# Side-chain substitutions in an antibody Fv against a bacterial PadR domain

The starting design is an antibody Fv modelled against a bacterial protein containing the N-terminal domain of the transcription regulator PadR.

Target sequence: MASPDALRGHVDAMLLSVLADGPVHGYGAIERIRERSDGALDFPSGTVYPALKRLEGRGLIEGEWASSGRSKRVYRLTPAGTRALADERSDWAATSTVISRVLGAARA

Starting design: VH: EVQLQQSGAELARPGASVKLSCKASGYISTYYIMQWVKQRPGQGLEWIGAIGMRNGNTRYIQNFKGKATLTADKSSSTAYMQLSSLASEDSAVYYCARRNYISPGIGLDYWGQGTSVTVSS VL: DIVMTQSPASLSMAIGEKVTIRCITSTDLRFVLNWYQQKPGEPPKLLISETDDLEPGVPSRFSSSGYGTDFVFTIENMLSEDVADYYCLQGIGGIYTFGGGTKLEIK

Modelled complex:
């Protein structure tokens, strides 16, 4: 069982990952994360929007206001964001292997 | 095109249980959550709950806890809803629905045709 | 728990008239509210997403506006084919809530 608190430090990478599936606004990104996690991760907008601002400030994503509504900001990955996502995936693979060994989950 | 095919109508006695199915085909993404909705004759739509198709995680609105049990078989892309301790108020059409993953927002884009459940003595 | 108050519950309109349906919510939804149409014997059909985005194939006489807790759905120039039940829907937090519905009939 994955808790949002336990995974809060990884929200930036999750946002990059769901944006790789195409442009979307912040609530759509929350829903993509919920669906990718089979309902386990319900990040609040108060967590997601600051992360989107942070990623945009780093040039990893770019936002554009949709002409309809004028309250909707649609985000997409930049080339730098695509590279950052690849690095995050590699880092997670290494980290999760190490943590699993330390936890000793295979012991009967 | 995504399609949701639901099982056929059910006729049941009070106190019995029925198990409804919803089979999905034509998906763009394997990551989805199936929603279940109730509609009594001449009445509005009422959300029952949802199930994550890969891990079986469920959510229910309070009124349906103990009444509905959601399960899933990811190998056949089929979601199930069991209704227990049937009573006349459970006579309704039951829908399965889900969103299109790439659409923005929370809209339920795909709906099954509905399964009618009739509870009579 | 989010409360969705939809009004009116029923409405009789003549062809060519303007239809107005309101949805008031207990929680700030910003722009995240959807509208559905349901004709007899059919499943609901998504008409408008994200407050004001018409779904493909939906005629331009349908529109909606609002932000936060007060949303309005409009049909300009009602046609006989618009006879249906209409619902607002929210699902923030992965728990969906429908409004009570509006039965639209021809006068």
């Amino acid at each position: 069982m994955a808790s949002p608190d336990a995974l809060r430090g990884h929200v930036d990478a999750m946002l990059l990952s769901v944006l790789a599936d195409g442009p979307v606004h912040g609530y759509g990104a929350i829903e993509r994360i919920r669906e990718r996690s089979d309902g386990a991760l319900d990040f609040p907008s108060g967590t997601v929007y600051p992360a989107l601002k942070r990623l945009e400030g780093r040039g990893l994503i770019e936002g554009e206001w949709a002409s309809s509504g004028r309250s909707k900001r649609v985000y997409r990955l930049t080339p730098a964001g695509t590279r950052a996502l690849a690095d995050e995936r590699s880092d997670w693979a290494a980290t999760s292997t190490v943590i699993s060994r330390v936890l000793g989950a295979a012991r009967a | 095109e995504v399609q949701l095919q639901q099982s056929g109508a059910e006729l049941a006695r009070p106190g019995a249980s029925v198990k409804l199915s919803c089979k999905a085909s034509g998906y763009i993404s394997t990551y989805y959550i199936m929603q279940w909705v109730k509609q009594r004759p001449g009445q509005g739509l009422e959300w029952i709950g949802a199930i994550g198709m890969r891990n079986g995680n469920t959510r229910y609105i309070q009124n349906f806890k103990g009444k509905a049990t959601l399960t899933a078989d990811k190998s056949s892309s089929t979601a199930y809803m069991q209704l227990s301790s049937l009573a006349s108020e459970d006579s309704a059409v039951y829908y399965c629905a889900r969103r299109n993953y790439i659409s923005p927002g929370i809209g339920l884009d795909y709906w099954g045709q509905g399964t009618s459940v009739t509870v009579s003595s | 728990d989010i409360v969705m108050t939809q009004s009116p519950a029923s409405l009789s309109m003549a062809i060519g008239e303007k239809v107005t349906i309101r949805c008031i919510t207990s929680t700030d939804l910003r722009f995240v509210l959807n509208w559905y149409q349901q004709k007899p014997g059919e499943p609901p059909k998504l008409l408008i997403s994200e407050t004001d985005d018409l779904e493909p194939g939906v005629p331009s006489r349908f529109s909606s506006s609002g932000y936060g807790t007060d949303f309005v759905f409009t049909i300009e120039n009602m046609l006989s084919e618009d006879v249906a039940d209409y619902y607002c829907l929210q699902g923030i937090g992965g728990i969906y809530t429908f409004g009570g519905g509006t039965k639209l009939e021809i006068k």

Numbering is sequential along each chain. Antibody residues are labelled heavy or light, and unlabelled residues belong to the target. All structures and binding effects are model predictions, from which experiments may differ.

The heavy chain lies along the helix bearing Glu31 to Arg36, with CDR-H2 reaching Asp38 in the following loop. The light chain covers His25, Tyr27 and Lys72. Each candidate is compared with the reference, the best design so far.

## 1. Heavy Ile33Leu, heavy Asn55Tyr and light Phe31Trp

With these three substitutions, the predicted verdict on binding is a large decline. In the reference, heavy Ile33 rests against Arg34 and Glu35, heavy Asn55 hydrogen-bonds to the Asp38 backbone, and light Phe31 contacts His25, Tyr27, Ser71 and Lys72. The candidate has no reliable pose, and no single substitution can be blamed.

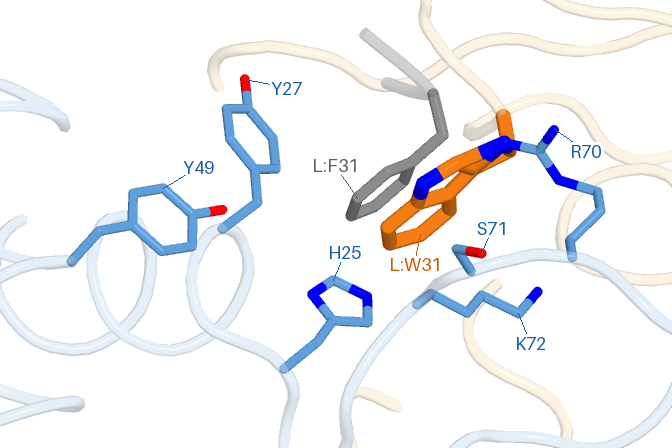
Light Phe31Trp near His25, Tyr27 and Lys72, with the old side chain gray, the new one orange and target residues blue. Dashes in these pictures mark polar contacts in a single prediction; the text counts only contacts that most of the models share.

## 2. Heavy Asn55Glu

Once heavy Asn55Glu is in the sequence, predicted affinity is far lower. A carboxylate replaces the neutral amide beside Asp38, and the model cannot place the antibody confidently. Repulsion between the two acids is a plausible cause.

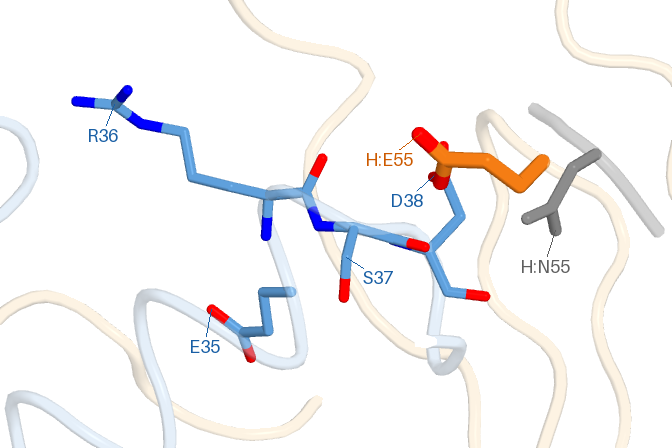
Heavy Asn55Glu, laid onto the reference pose, near Ser37 and Asp38.

## 3. Heavy Arg54Tyr and heavy Tyr101Arg

Carrying both substitutions, the antibody is expected to bind far worse than the reference. The pair removes heavy Arg54 from beside Asp38, along with the CDR-H3 tyrosine that hydrogen-bonds to Asp21 and Arg36. No dependable pose remains to separate their effects.

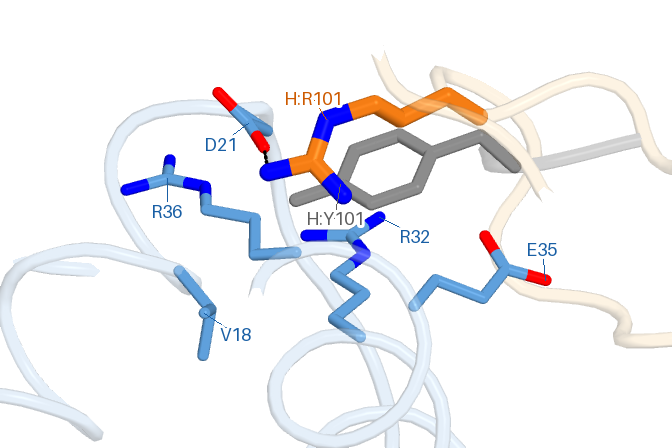
Heavy Tyr101Arg near Asp21, Arg32, Glu35 and Arg36.

## 4. Heavy Asn55Gly, heavy Ile102Leu and light Val32Leu

These three changes are made together, and the modelled outcome is improved binding. Heavy Gly55 gives up side-chain contact with Asp38 but bonds to it through the backbone, as heavy Met53, heavy Arg54 and heavy Gly56 now also do. Glycine's flexibility may let the loop cradle the acid.

Heavy Leu102 only grazes Arg32, losing a backbone hydrogen bond, while light Leu32 keeps the contact with Tyr27. Credit cannot be apportioned, and all three enter the reference.

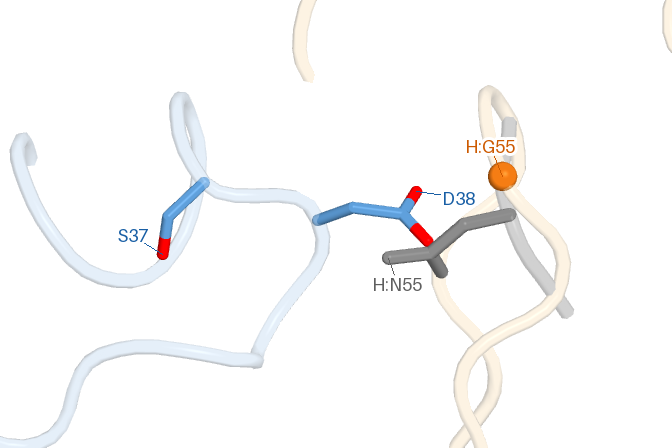
Heavy Asn55Gly beside Ser37 and Asp38.

## 5. Heavy Gly55Lys

Heavy Gly55Lys counts as a loss for predicted binding. Lysine keeps the backbone bond to Asp38 and adds packing, but forms no salt bridge, and heavy Asn57 loses its hydrogen bonds to that residue. Loop shape appears to matter more here than complementary charge.

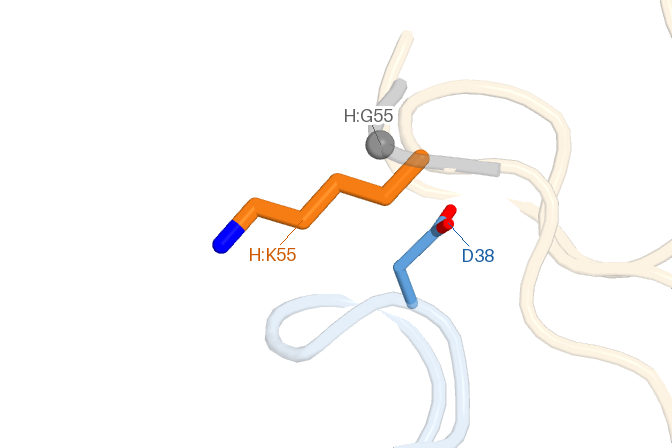
Heavy Gly55Lys beside Asp38.

## 6. Heavy Tyr101Arg

The computation for heavy Tyr101Arg alone gives weaker binding. Arginine forms a salt bridge with Asp21 but surrenders the ring's packing against Asp21, Arg32, Glu35 and Arg36. One ion pair seems poor compensation for that broad contact, especially near two target arginines.

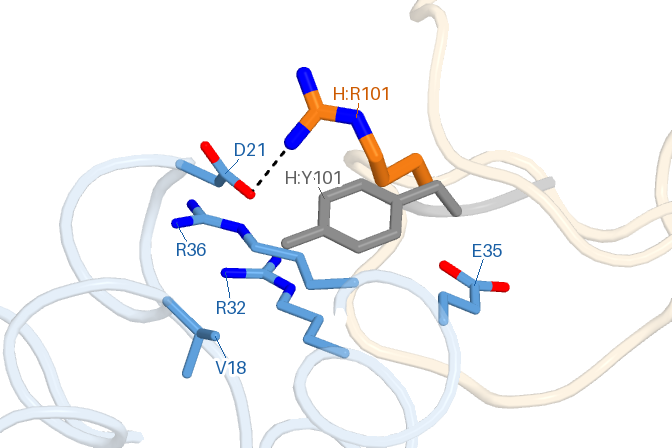
Heavy Tyr101Arg among Val18, Asp21, Arg32, Glu35 and Arg36.

## 7. Light Leu32Tyr

For light Leu32Tyr in CDR-L1, the predicted verdict is worsened binding. Tyrosine still lies against Tyr27 and adds hydrogen bonds to its backbone and to Tyr49. Elsewhere, light Glu50 loses its salt bridge with Lys72. The larger ring may disturb the fit, though the contacts do not clearly explain the decline.

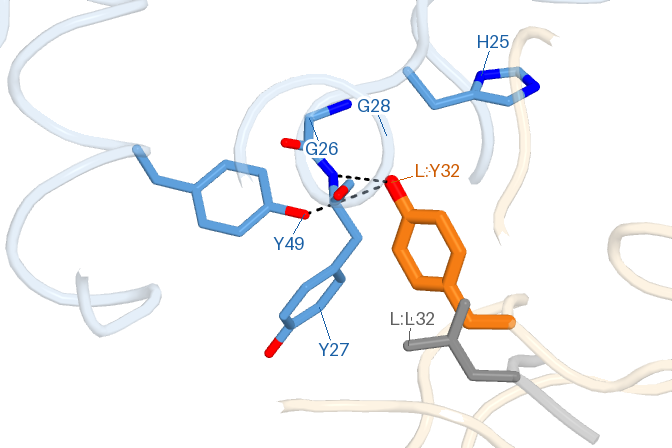
Light Leu32Tyr near Tyr27 and Tyr49.

## 8. Heavy Asn57Ser and heavy Arg99Ser

With both serines in place, computed affinity is far lower. Heavy Ser57 still hydrogen-bonds to Asp38 but no longer packs against it or Met1. Heavy Ser99 reduces the salt bridge with Glu35 to a hydrogen bond, and the pose shifts. Either shortening could be responsible.

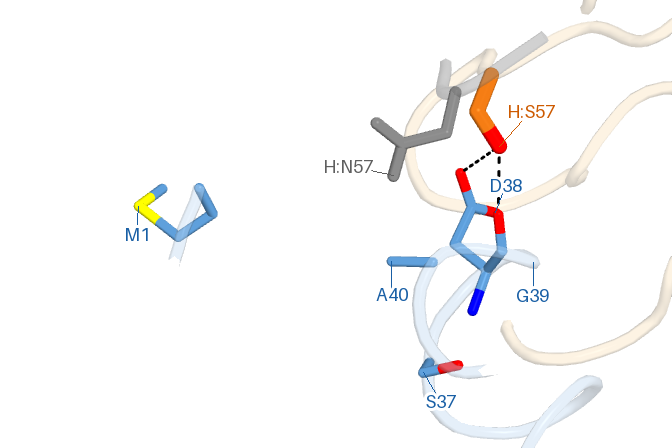
Heavy Asn57Ser near Met1, Asp38 and Gly39.

## 9. Heavy Ile33Glu

Carrying heavy Ile33Glu, the antibody is predicted to bind much worse, with no trustworthy pose. Isoleucine in this CDR-H1 position lies against Arg34 and Glu35. Glutamate probably sacrifices nonpolar packing while bringing negative charge close to Glu35 and Asp38.

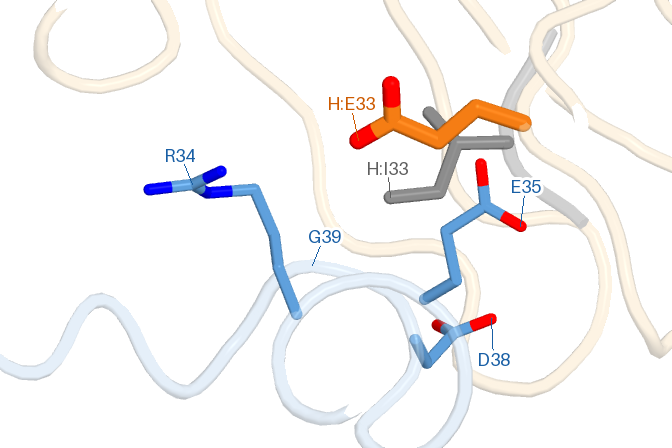
Heavy Ile33Glu, laid onto the reference pose, near Arg34, Glu35 and Asp38.

## 10. Heavy Tyr31Ala, heavy Ile106Leu and light Gly94Arg

These changes are introduced together, and the modelled result is a steep decline. They remove the ring resting on Arg36, reshape the side chain touching Tyr27 and Glu31, and add positive charge near Arg34. The pose is too uncertain to show which matters.

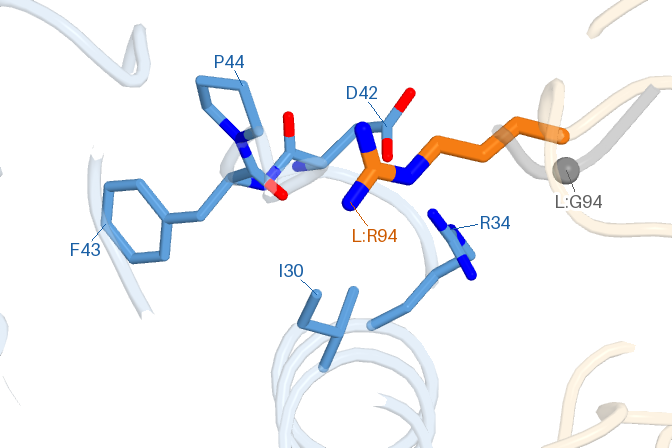
Light Gly94Arg, laid onto the reference pose, near Arg34 and Asp42.

## 11. Heavy Pro104Gln and light Arg30Glu

This pair counts as a gain for predicted binding. Heavy Pro104 simply rests on His25, whereas heavy Gln104 hydrogen-bonds to the backbone of Pro23 and His25, packs against Val24, and bonds to His25 through its own backbone. Glutamine supplies donors that proline lacks.

Light residue 30 is peripheral before and after. The contacts therefore point toward the glutamine, although it is not tested alone. Both substitutions are carried forward.

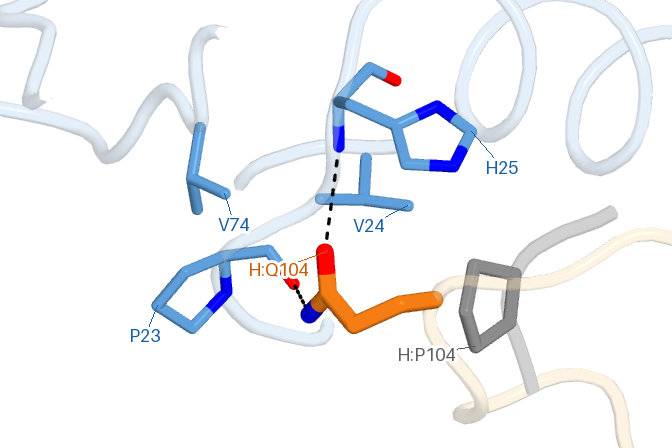
Heavy Pro104Gln beside Pro23, Val24 and His25.

## 12. Heavy Tyr32Phe

The computation for heavy Tyr32Phe gives essentially unaltered binding. Either ring only brushes Glu35, so the hydroxyl appears to contribute little. The reference keeps its tyrosine.

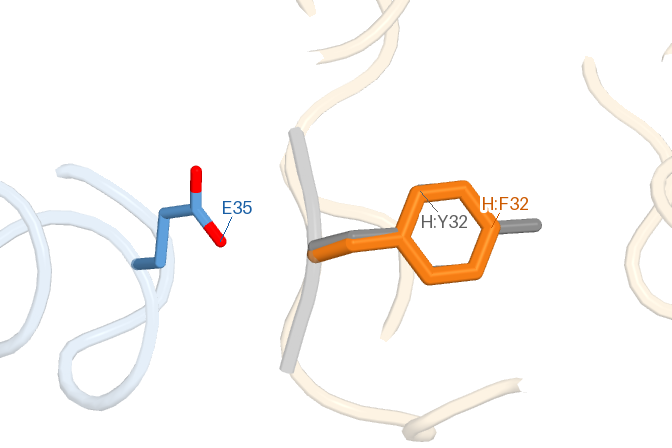
Heavy Tyr32Phe near Glu35.

## 13. Heavy Ile106Leu

For heavy Ile106Leu alone, the predicted verdict is improved binding. Leucine keeps the contact with Glu31 but leaves Tyr27, which now packs against and hydrogen-bonds to light Glu30. Light Glu50 also regains a salt bridge with Lys72. Moving the side-chain branch may let the neighbouring loops settle differently.

The substitution joins the reference. Its presence in candidate 10, on an earlier background, shows how a grouped result can conceal a useful change.

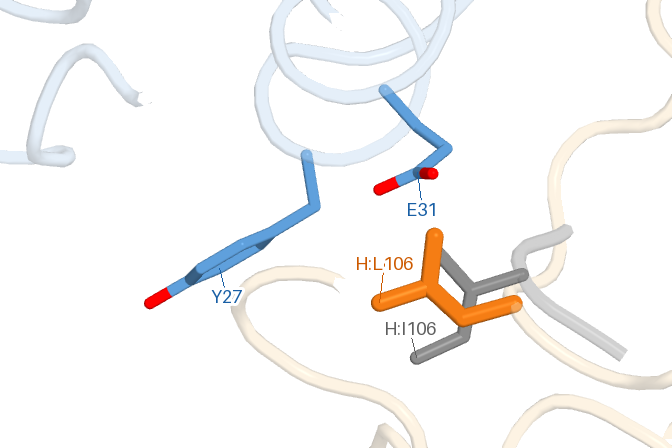
Heavy Ile106Leu near Tyr27 and Glu31.

## 14. Heavy Gly52Arg and light Leu32Phe

Once both are present, expected affinity is far lower and no credible pose emerges. Arginine adds bulk where glycine skirts Asp38, and phenylalanine enlarges the side chain against Tyr27. Crowding at either site is possible.

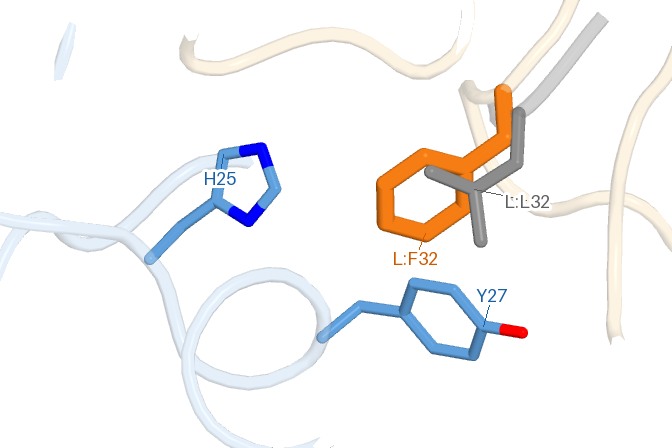
Light Leu32Phe near His25 and Tyr27.

## 15. Heavy Tyr31Asp

Carrying heavy Tyr31Asp, the antibody is modelled as binding far worse. Aspartate loses the ring's packing on Arg36, forms no salt bridge in exchange, and only grazes Glu35. Heavy Arg54 also loses its bond to the Arg36 backbone. Covering this arginine seems more valuable than offering it an opposite charge.

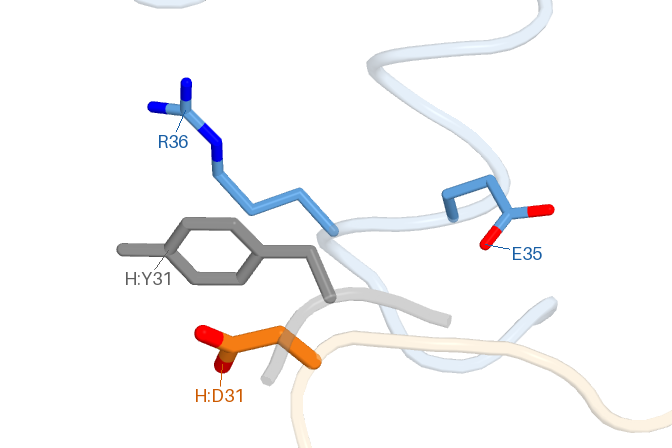
Heavy Tyr31Asp near Glu35 and Arg36.

## The resulting design and what the target favors

Candidate 13 is the best overall, predicted to bind far better than the start, with a moderately confident interface. It carries Asn55Gly, Ile102Leu, Pro104Gln and Ile106Leu in the heavy chain, and Arg30Glu and Val32Leu in the light chain.

Final design: VH: EVQLQQSGAELARPGASVKLSCKASGYISTYYIMQWVKQRPGQGLEWIGAIGMRGGNTRYIQNFKGKATLTADKSSSTAYMQLSSLASEDSAVYYCARRNYLSQGLGLDYWGQGTSVTVSS VL: DIVMTQSPASLSMAIGEKVTIRCITSTDLEFLLNWYQQKPGEPPKLLISETDDLEPGVPSRFSSSGYGTDFVFTIENMLSEDVADYYCLQGIGGIYTFGGGTKLEIK

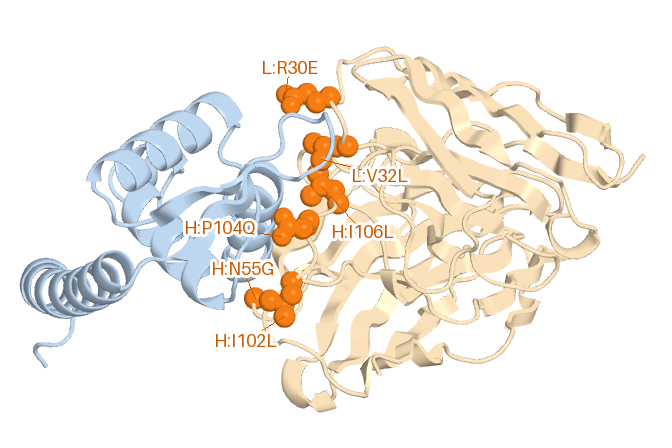
The final complex, with the target pale blue, the antibody pale orange and side chains that differ from the start as orange spheres.

The predictions favor a CDR-H2 backbone that surrounds Asp38, with glycine at heavy 55 and support from heavy Asn57. Along the helix, they favor aromatic rings at heavy 31 and heavy 101, nonpolar packing from heavy Ile33 and heavy Leu106, and heavy Arg99 paired with Glu35. Around His25 and Tyr27, the preferred design offers a hydrogen-bonding amide at heavy 104 and an aliphatic side chain at light 32, while light Glu50 and light Asp53 pair with Lys72.

The predictions disfavor acids at heavy 31, 33 and 55, lysine at heavy 55, arginine at heavy 101 and tyrosine at light 32. Despite this target's highly charged surface, a new ion pair or hydrogen bond is not expected to help if it costs existing packing or loop fit.